Scientist: What surface does this nanobody cover on its target, a tautomerase family protein from Micrococcales? These are the sequences, numbered sequentially rather than by an antibody scheme.

Target: MPHIRVDLHESHRPRMAEISSALHASLVEGLVMPDDDLFQIFTLHAEGELVFSPTFPEAERDDIIYIQVLASHGYTPELKQQMYAAMVKNMAAIGIRQDTLLVSIVEIDGANNWHSPAKPVAA

Starting nanobody: QVQLVETGGGLVQAGGSLRLSCAASGNTDNLFMMGWYRQAPGKQRELVAAINYQGNTNYADSVQGRFTISRDNAKNAVYLQMNSLTPEDTAVYFCNAALYDPESGFRLIHYWGQGTQVTVSS

Structure prediction before any mutation:
């Protein structure tokens, strides 16, 4: 059950549904996630709260979107690469340039990752 | 423990077709996805195609439109239909199964087949 944390400028507020859908599609396509495994946190920022280099390493960005994917350990490097490629493709399809994206996968060991069971086991 | 048995590799002329099969046996509870990876001599391993229990698929760009992955859930089997083959498709193809292990907090555990050679002659 991976989840995504996204930090982006408040100007994206009118298009949040598109961004949510693009990022979810990227996990489904790249990490082969189930369709209903959807967990996302968006934090919208005022001007000046997102600090970034306009040019490093080779960019011409005037905006940034920071994307952290918290996922269980075990995805192969190949699956991770497909997720990054899917994010670039799906975000470009809604007009978001690849040089505005900064993506990290934060792997969580199974002992450090809990969710509620579907129902309690009766005593 | 899961064992994977691959069949269908071999020699084929360019433009031809092959169908790979892989069946999973053993404890297949929590089988999440199956797929195919390939490795040619002197190259890094690459993902070819994957399919999850819901039928969602992923394909490498190099095979999109030519290869089709499918799954038979009743048999815990995965198939790779390879059409319009070119010499660049020559590689050892490995079946992969990934299971969620609920005792490790849903870490993905991978099992691999022995590999089957696909050779495409010009």
């Amino acid at each position: 059950m991976p989840h995504i944390r996204v930090d982006l400028h408040e100007s994206h507020r009118p298009r949040m549904a598109e961004i949510s859908s693009a990022l979810h599609a990227s996990l489904v396509e790249g990490l082969v996630m189930p369709d209903d495994d959807l967990f996302q946190i968006f934090t919208l920022h005022a001007e000046g709260e997102l600090v970034f280099s306009p040019t490093f390493p080779e960019a011409e960005r005037d905006d940034i979107i920071y994307i952290q994917v918290l996922a269980s350990h075990g995805y192969t490097p190949e699956l991770k690469q497909q997720m990054y490629a899917a994010m670039v493709k799906n975000m470009a399809a809604i007009g978001i340039r690849q040089d505005t994206l900064l993506v990290s996968i934060v792997e969580i060991d199974g002992a450090n990752n809990w969710h509620s069971p579907a129902k309690p086991v009766a005593a | 423990q899961v064992q994977l048995v691959e069949t269908g590799g071999g020699l084929v002329q360019a433009g031809g077709s092959l169908r790979l099969s892989c069946a999973a046996s053993g404890n297949t509870d929590n089988l999440f996805m199956m797929g195919w990876y390939r490795q040619a001599p002197g190259k890094q391993r690459e993902l070819v195609a994957a399919i999850n229990y819901q039928g969602n698929t992923n394909y490498a760009d190099s095979v999109q439109g030519r290869f089709t992955i499918s799954r038979d859930n009743a048999k815990n089997a995965v198939y790779l239909q390879m059409n319009s083959l070119t010499p660049e498709d020559t590689a050892v193809y490995f079946c992969n199964a990934a299971l969620y292990d609920p005792e490790s907090g849903f870490r993905l555990i991978h099992y691999w087949g022995q590999g089957t050679q696909v050779t495409v002659s010009s």

Colleague: It covers mostly loops and the helices beside them. CDR1 and CDR2 lie over target V28 to D35, the framework meets target T76 and E78, and CDR3 reaches target H73 to Y75 and D109 to H115. All structures and outcomes here are computed, and none is confirmed by experiment.

Scientist: What does N58→T do in the binder's CDR2?

Colleague: It scores above the starting design and becomes the template. N58 hydrogen-bonds to the backbone of target E29 and G30 and rests against Q82. Threonine gives up the G30 bond but touches target V32 and hydrogen-bonds to Q82, which binder L47 and Y59 now reach too. A hydroxyl paired with a methyl seems to suit this partly polar, partly greasy spot.

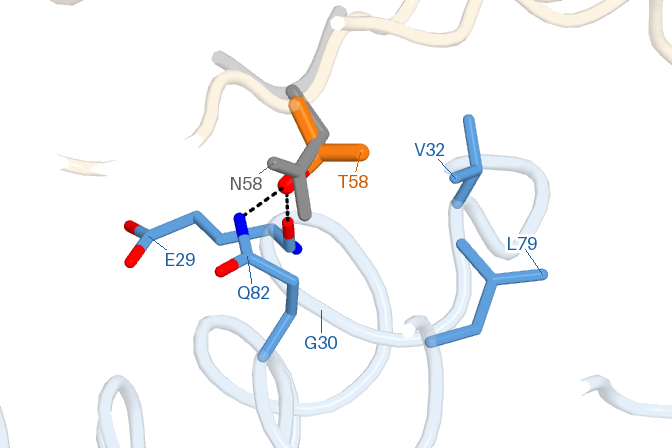
N58→T, with the old side chain gray, the new one orange, and target E29, G30, V32, L79 and Q82 blue. Only one of the repeated predictions is pictured each time, with dashes for its possible hydrogen bonds; some don't hold up in repeat predictions, and the text doesn't count them.

Scientist: And L108→K, in CDR3?

Colleague: That variant comes out behind in the prediction. Like leucine, lysine makes a backbone hydrogen bond with target H73 and lies against G74 and Y75, but binder G105 loses its bond to target N113. A charged side chain may sit less comfortably here.

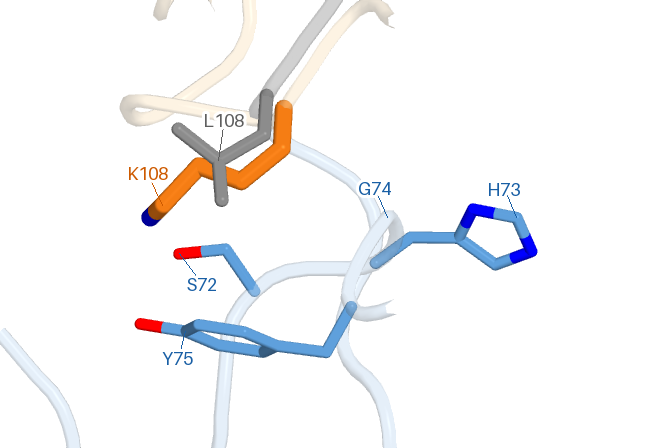
L108→K beside target S72, H73, G74 and Y75.

Scientist: What about L108→T?

Colleague: It scores far below the template. Threonine still bonds to the backbone of target H73 and touches G74, but no longer reaches Y75, probably because it is too short. Farther away, binder F32 and Y53 lose target P34, and Q54 loses its bond to the target D35 backbone.

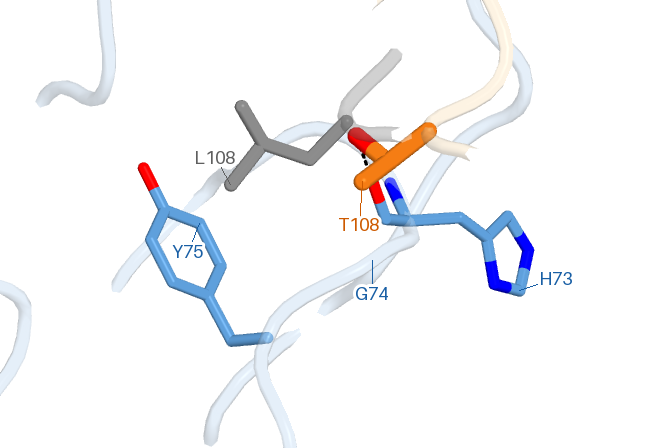
L108→T with target H73, G74 and Y75.

Scientist: How does N52→Y fare in CDR2?

Colleague: It is predicted to diminish binding greatly. N52 rests on target V32 and hydrogen-bonds to its backbone. With tyrosine, the complex has no reliable predicted arrangement, so I can only infer that the ring fits poorly where the small amide sits.

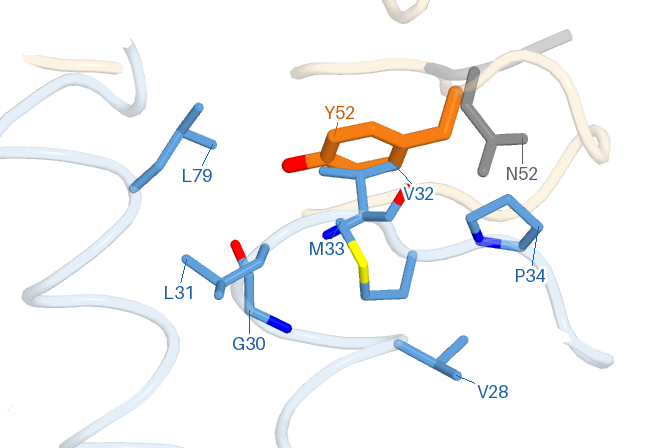
N52→Y laid onto the earlier design's pose, near target V28, G30 to P34, and L79.

Scientist: What happens with S104→T in CDR3?

Colleague: The prediction is essentially unchanged, so the template keeps serine. S104 only grazes target G110 and A111, while threonine makes a backbone hydrogen bond with G110. That bond needs no particular side chain and brings no evident gain.

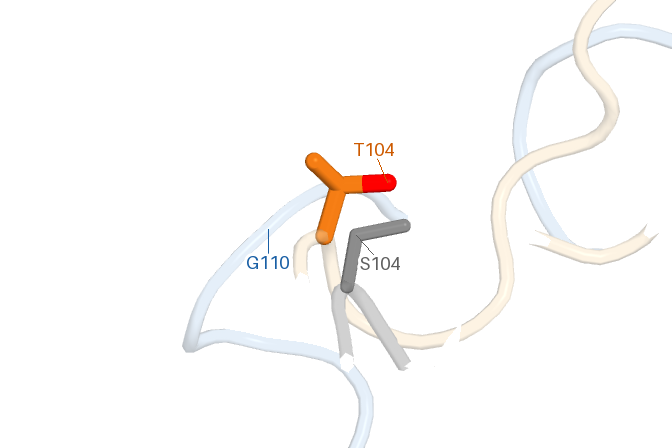
S104→T next to target G110.

Scientist: And N52→D?

Colleague: It is computed to be highly unfavorable, with no dependable placement of the binder. Aspartate is nearly the size of asparagine but lacks its side-chain hydrogen-bond donor and adds a negative charge. It probably cannot replace the bond to the backbone of target V32.

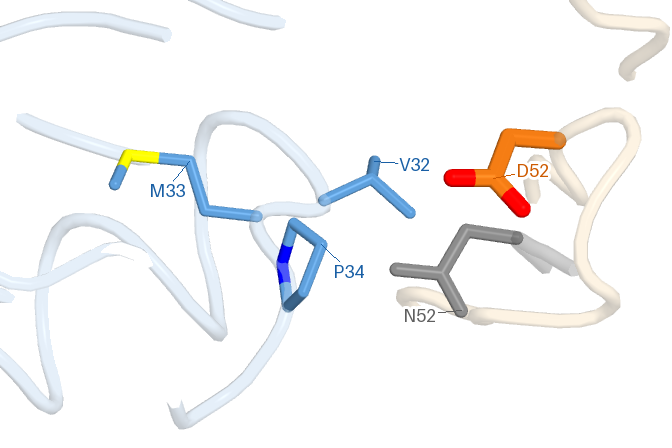
N52→D with target V32, M33 and P34.

Scientist: What does G105→N do in CDR3?

Colleague: It scores about level with the template and is not kept. The backbone of G105 bonds to target S72 and N113. Asparagine instead makes a backbone bond with target G110 and touches A111, while binder F106 loses its bond to S72. The exchange appears roughly even.

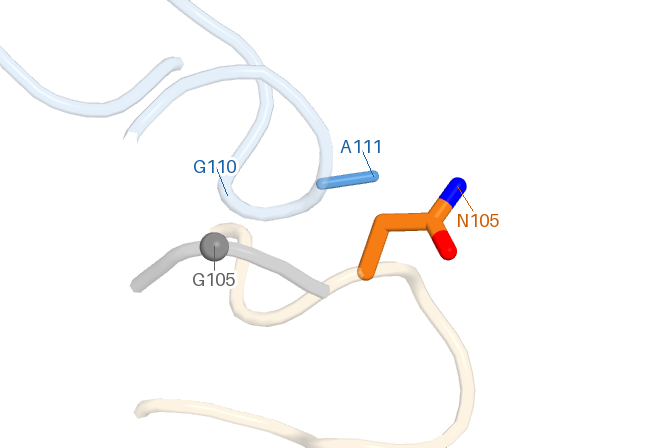
G105→N near target G110 and A111, with the old binder laid onto the new pose.

Scientist: How about N56→Y in CDR2?

Colleague: That variant comes out far behind in the prediction. N56 touches target V28 and hydrogen-bonds to D35. Tyrosine touches both but makes no such bond, and binder G105 loses its bond to target N113. The acidic D35 seems to prefer a compact donor to a ring.

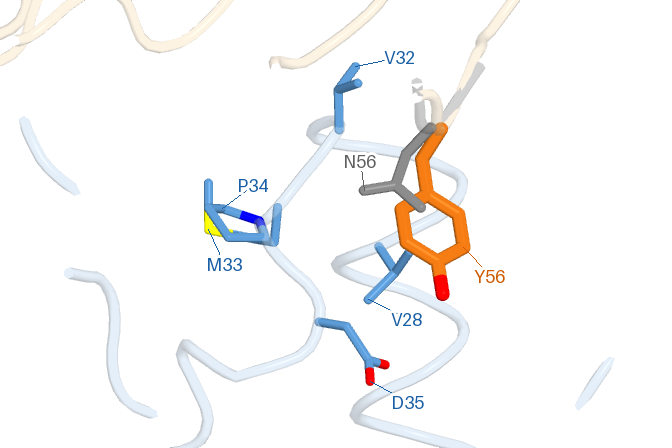
N56→Y with target V28 and V32 to D35.

Scientist: And G105→S?

Colleague: It makes no real difference to the prediction, and glycine stays. Serine merely brushes target S72, G110, N113 and H115, without glycine's hydrogen bonds, while binder F106 picks up target M1. Those bonds look dispensable, so their loss may not be what holds other variants back.

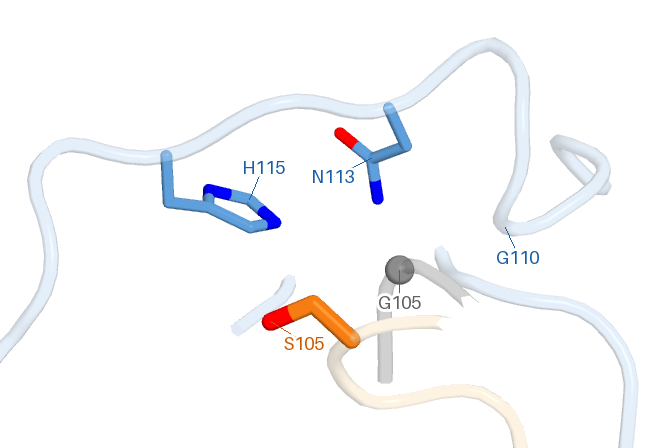
G105→S near target G110, N113 and H115.

Scientist: What does L108→H give?

Colleague: A variant that scores below the template. Histidine keeps leucine's contacts with target H73, G74 and Y75. However, binder F32 loses target P34, and binder G105 and F106 lose their bonds to target N113 and S72. A flat, polar ring may seat the loop less well.

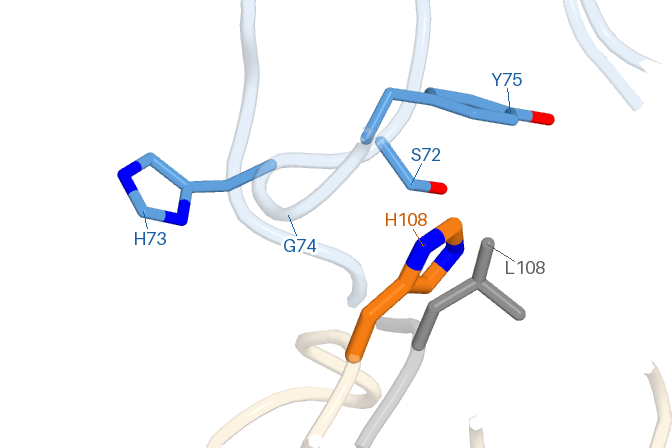
L108→H beside target S72, H73, G74 and Y75.

Scientist: And I51→W, in CDR2?

Colleague: The change is computed to be very unfavorable. I51 hardly reaches target V32, and the tryptophan variant yields no trustworthy complex, so contacts do not explain the result. This position usually faces into a nanobody's core, where a large ring could distort CDR2.

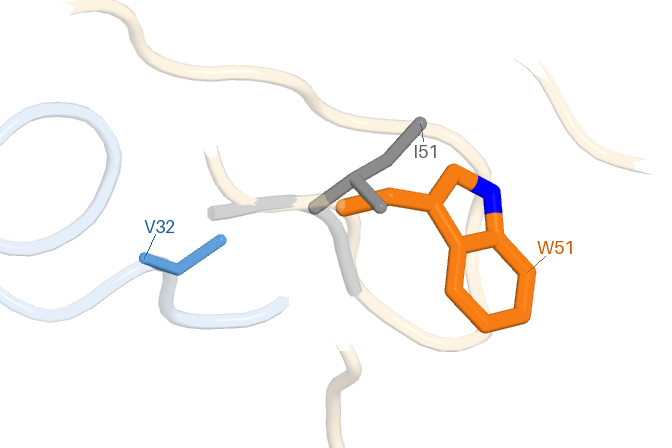
I51→W near target V32.

Scientist: What about N52→K?

Colleague: It scores far below the template. Lysine keeps both the contact with target V32 and the bond to its backbone, but binder F32 and Y53 lose target P34, and binder L47 loses target E78. Taken with tyrosine and aspartate, this suggests the site needs a donor that is also small and neutral.

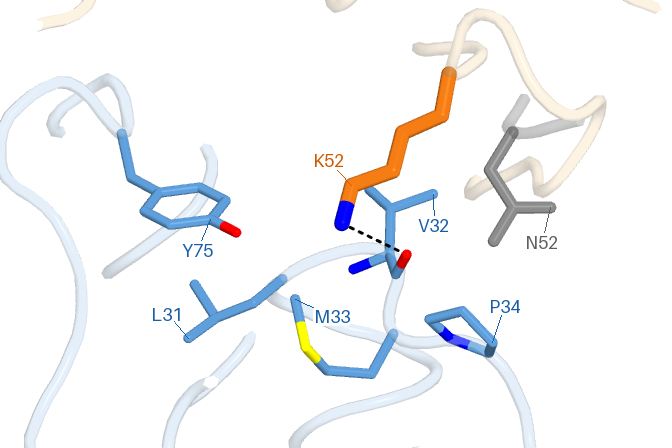
N52→K with target L31 to P34 and Y75.

Scientist: How does L108→F fare?

Colleague: It comes out behind in the prediction. Phenylalanine preserves the contacts with target H73, G74 and Y75, but the loop's other contacts shift. Binder G105 trades target N113 for G110, and F106 loses target S72 and H115. Hydrophobicity alone seems insufficient, and leucine's length and branched shape probably matter too.

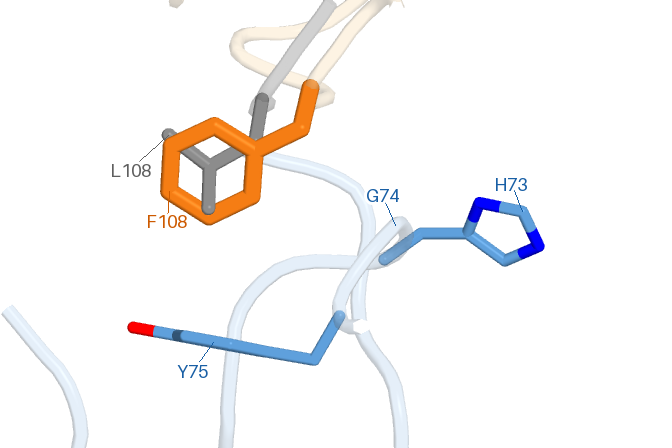
L108→F with target H73, G74 and Y75.

Scientist: What does R107→E do in CDR3?

Colleague: It is predicted to boost binding, and this variant becomes the template. Arginine touches target H73 and forms a salt bridge with D109. Glutamate keeps H73, and adds contact with target G110 and a hydrogen bond to its backbone. Elsewhere, binder N56 gains a bond to the target M33 backbone, while F106 loses its bond to target S72. The new contacts may outweigh both the lost salt bridge and the like charge now close to D109.

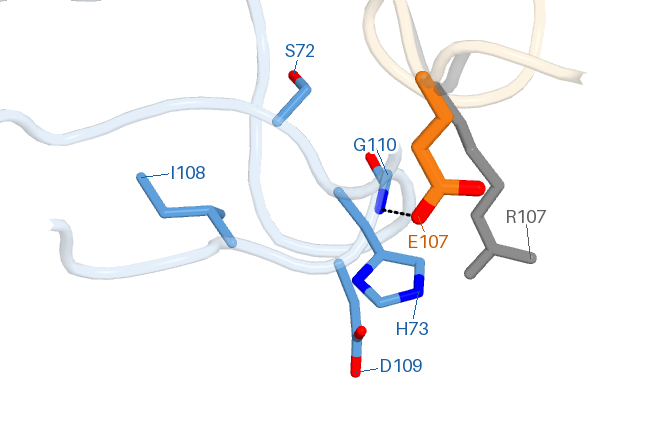
R107→E with target S72, H73, I108, D109 and G110.

Scientist: And M33→I, in CDR1?

Colleague: It scores above the template and is carried forward. Methionine touches target V32 and L79. Isoleucine touches only V32, but neighboring binder F32 now reaches target Y75. The shorter, stiffer side chain may let CDR1 settle more snugly on this hydrophobic patch.

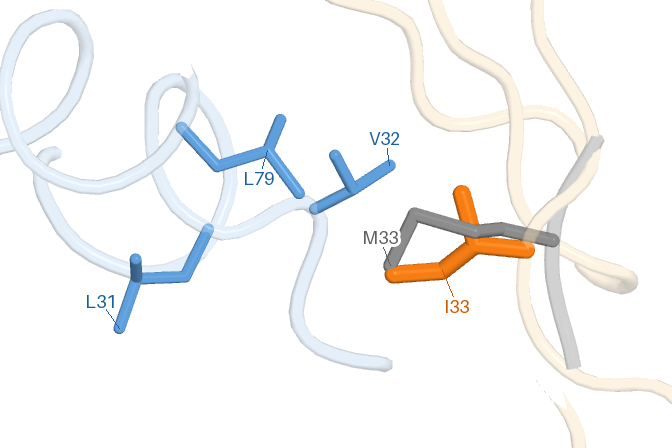
M33→I near target L31, V32 and L79.

Scientist: What about E107→H?

Colleague: It is computed to be unfavorable, so glutamate stays. Histidine keeps the contact with target H73 and the bond to the G110 backbone, but leans on D109 instead of G110. Removing the like charge brings no net gain. Since arginine also favors D109, fitting against G110 may matter more, though the contacts do not settle it.

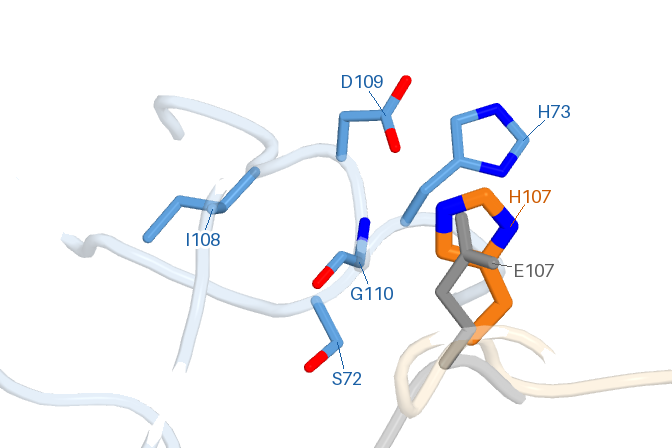
E107→H with target S72, H73, I108, D109 and G110.

Scientist: Which design is best overall?

Colleague: The one combining N58→T, R107→E and M33→I. It scores far above the start, and its interface is predicted with confidence.

Final nanobody: QVQLVETGGGLVQAGGSLRLSCAASGNTDNLFIMGWYRQAPGKQRELVAAINYQGNTTYADSVQGRFTISRDNAKNAVYLQMNSLTPEDTAVYFCNAALYDPESGFELIHYWGQGTQVTVSS

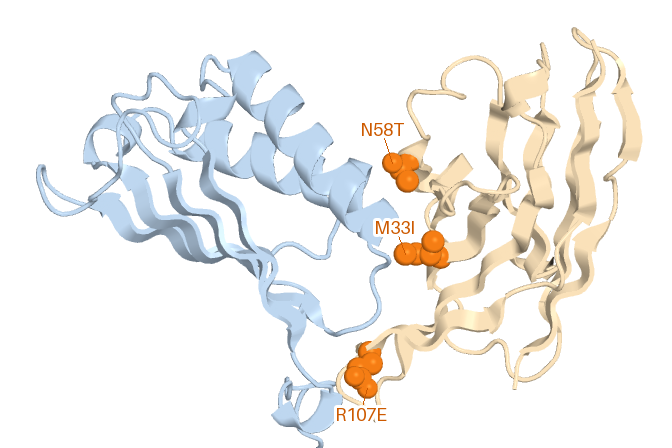
The whole final complex, with the target pale blue, the binder pale orange, and side chains that differ from the start as orange spheres.

Scientist: So what does this target want from a binder?

Colleague: Around target V32 to D35, the predictions favor small, neutral hydrogen-bond donors at binder N52 and N56, with isoleucine at 33 against V32. They favor threonine at binder 58, linking target E29, V32 and Q82. In CDR3, they favor leucine at 108 over target G74 and Y75, and glutamate at 107 against H73 and G110, while 104 and 105 tolerate the small polar replacements tried. Framework Y37, R45 and L47 hold the area around target T76 and E78 in the final model, though no variant tests them.

The predictions argue against large rings at binder 51, 52 and 56, either charge at 52, and short, charged or aromatic replacements at 108. They also caution against choosing position 107 by charge alone, since glutamate comes out ahead despite the nearby target D109.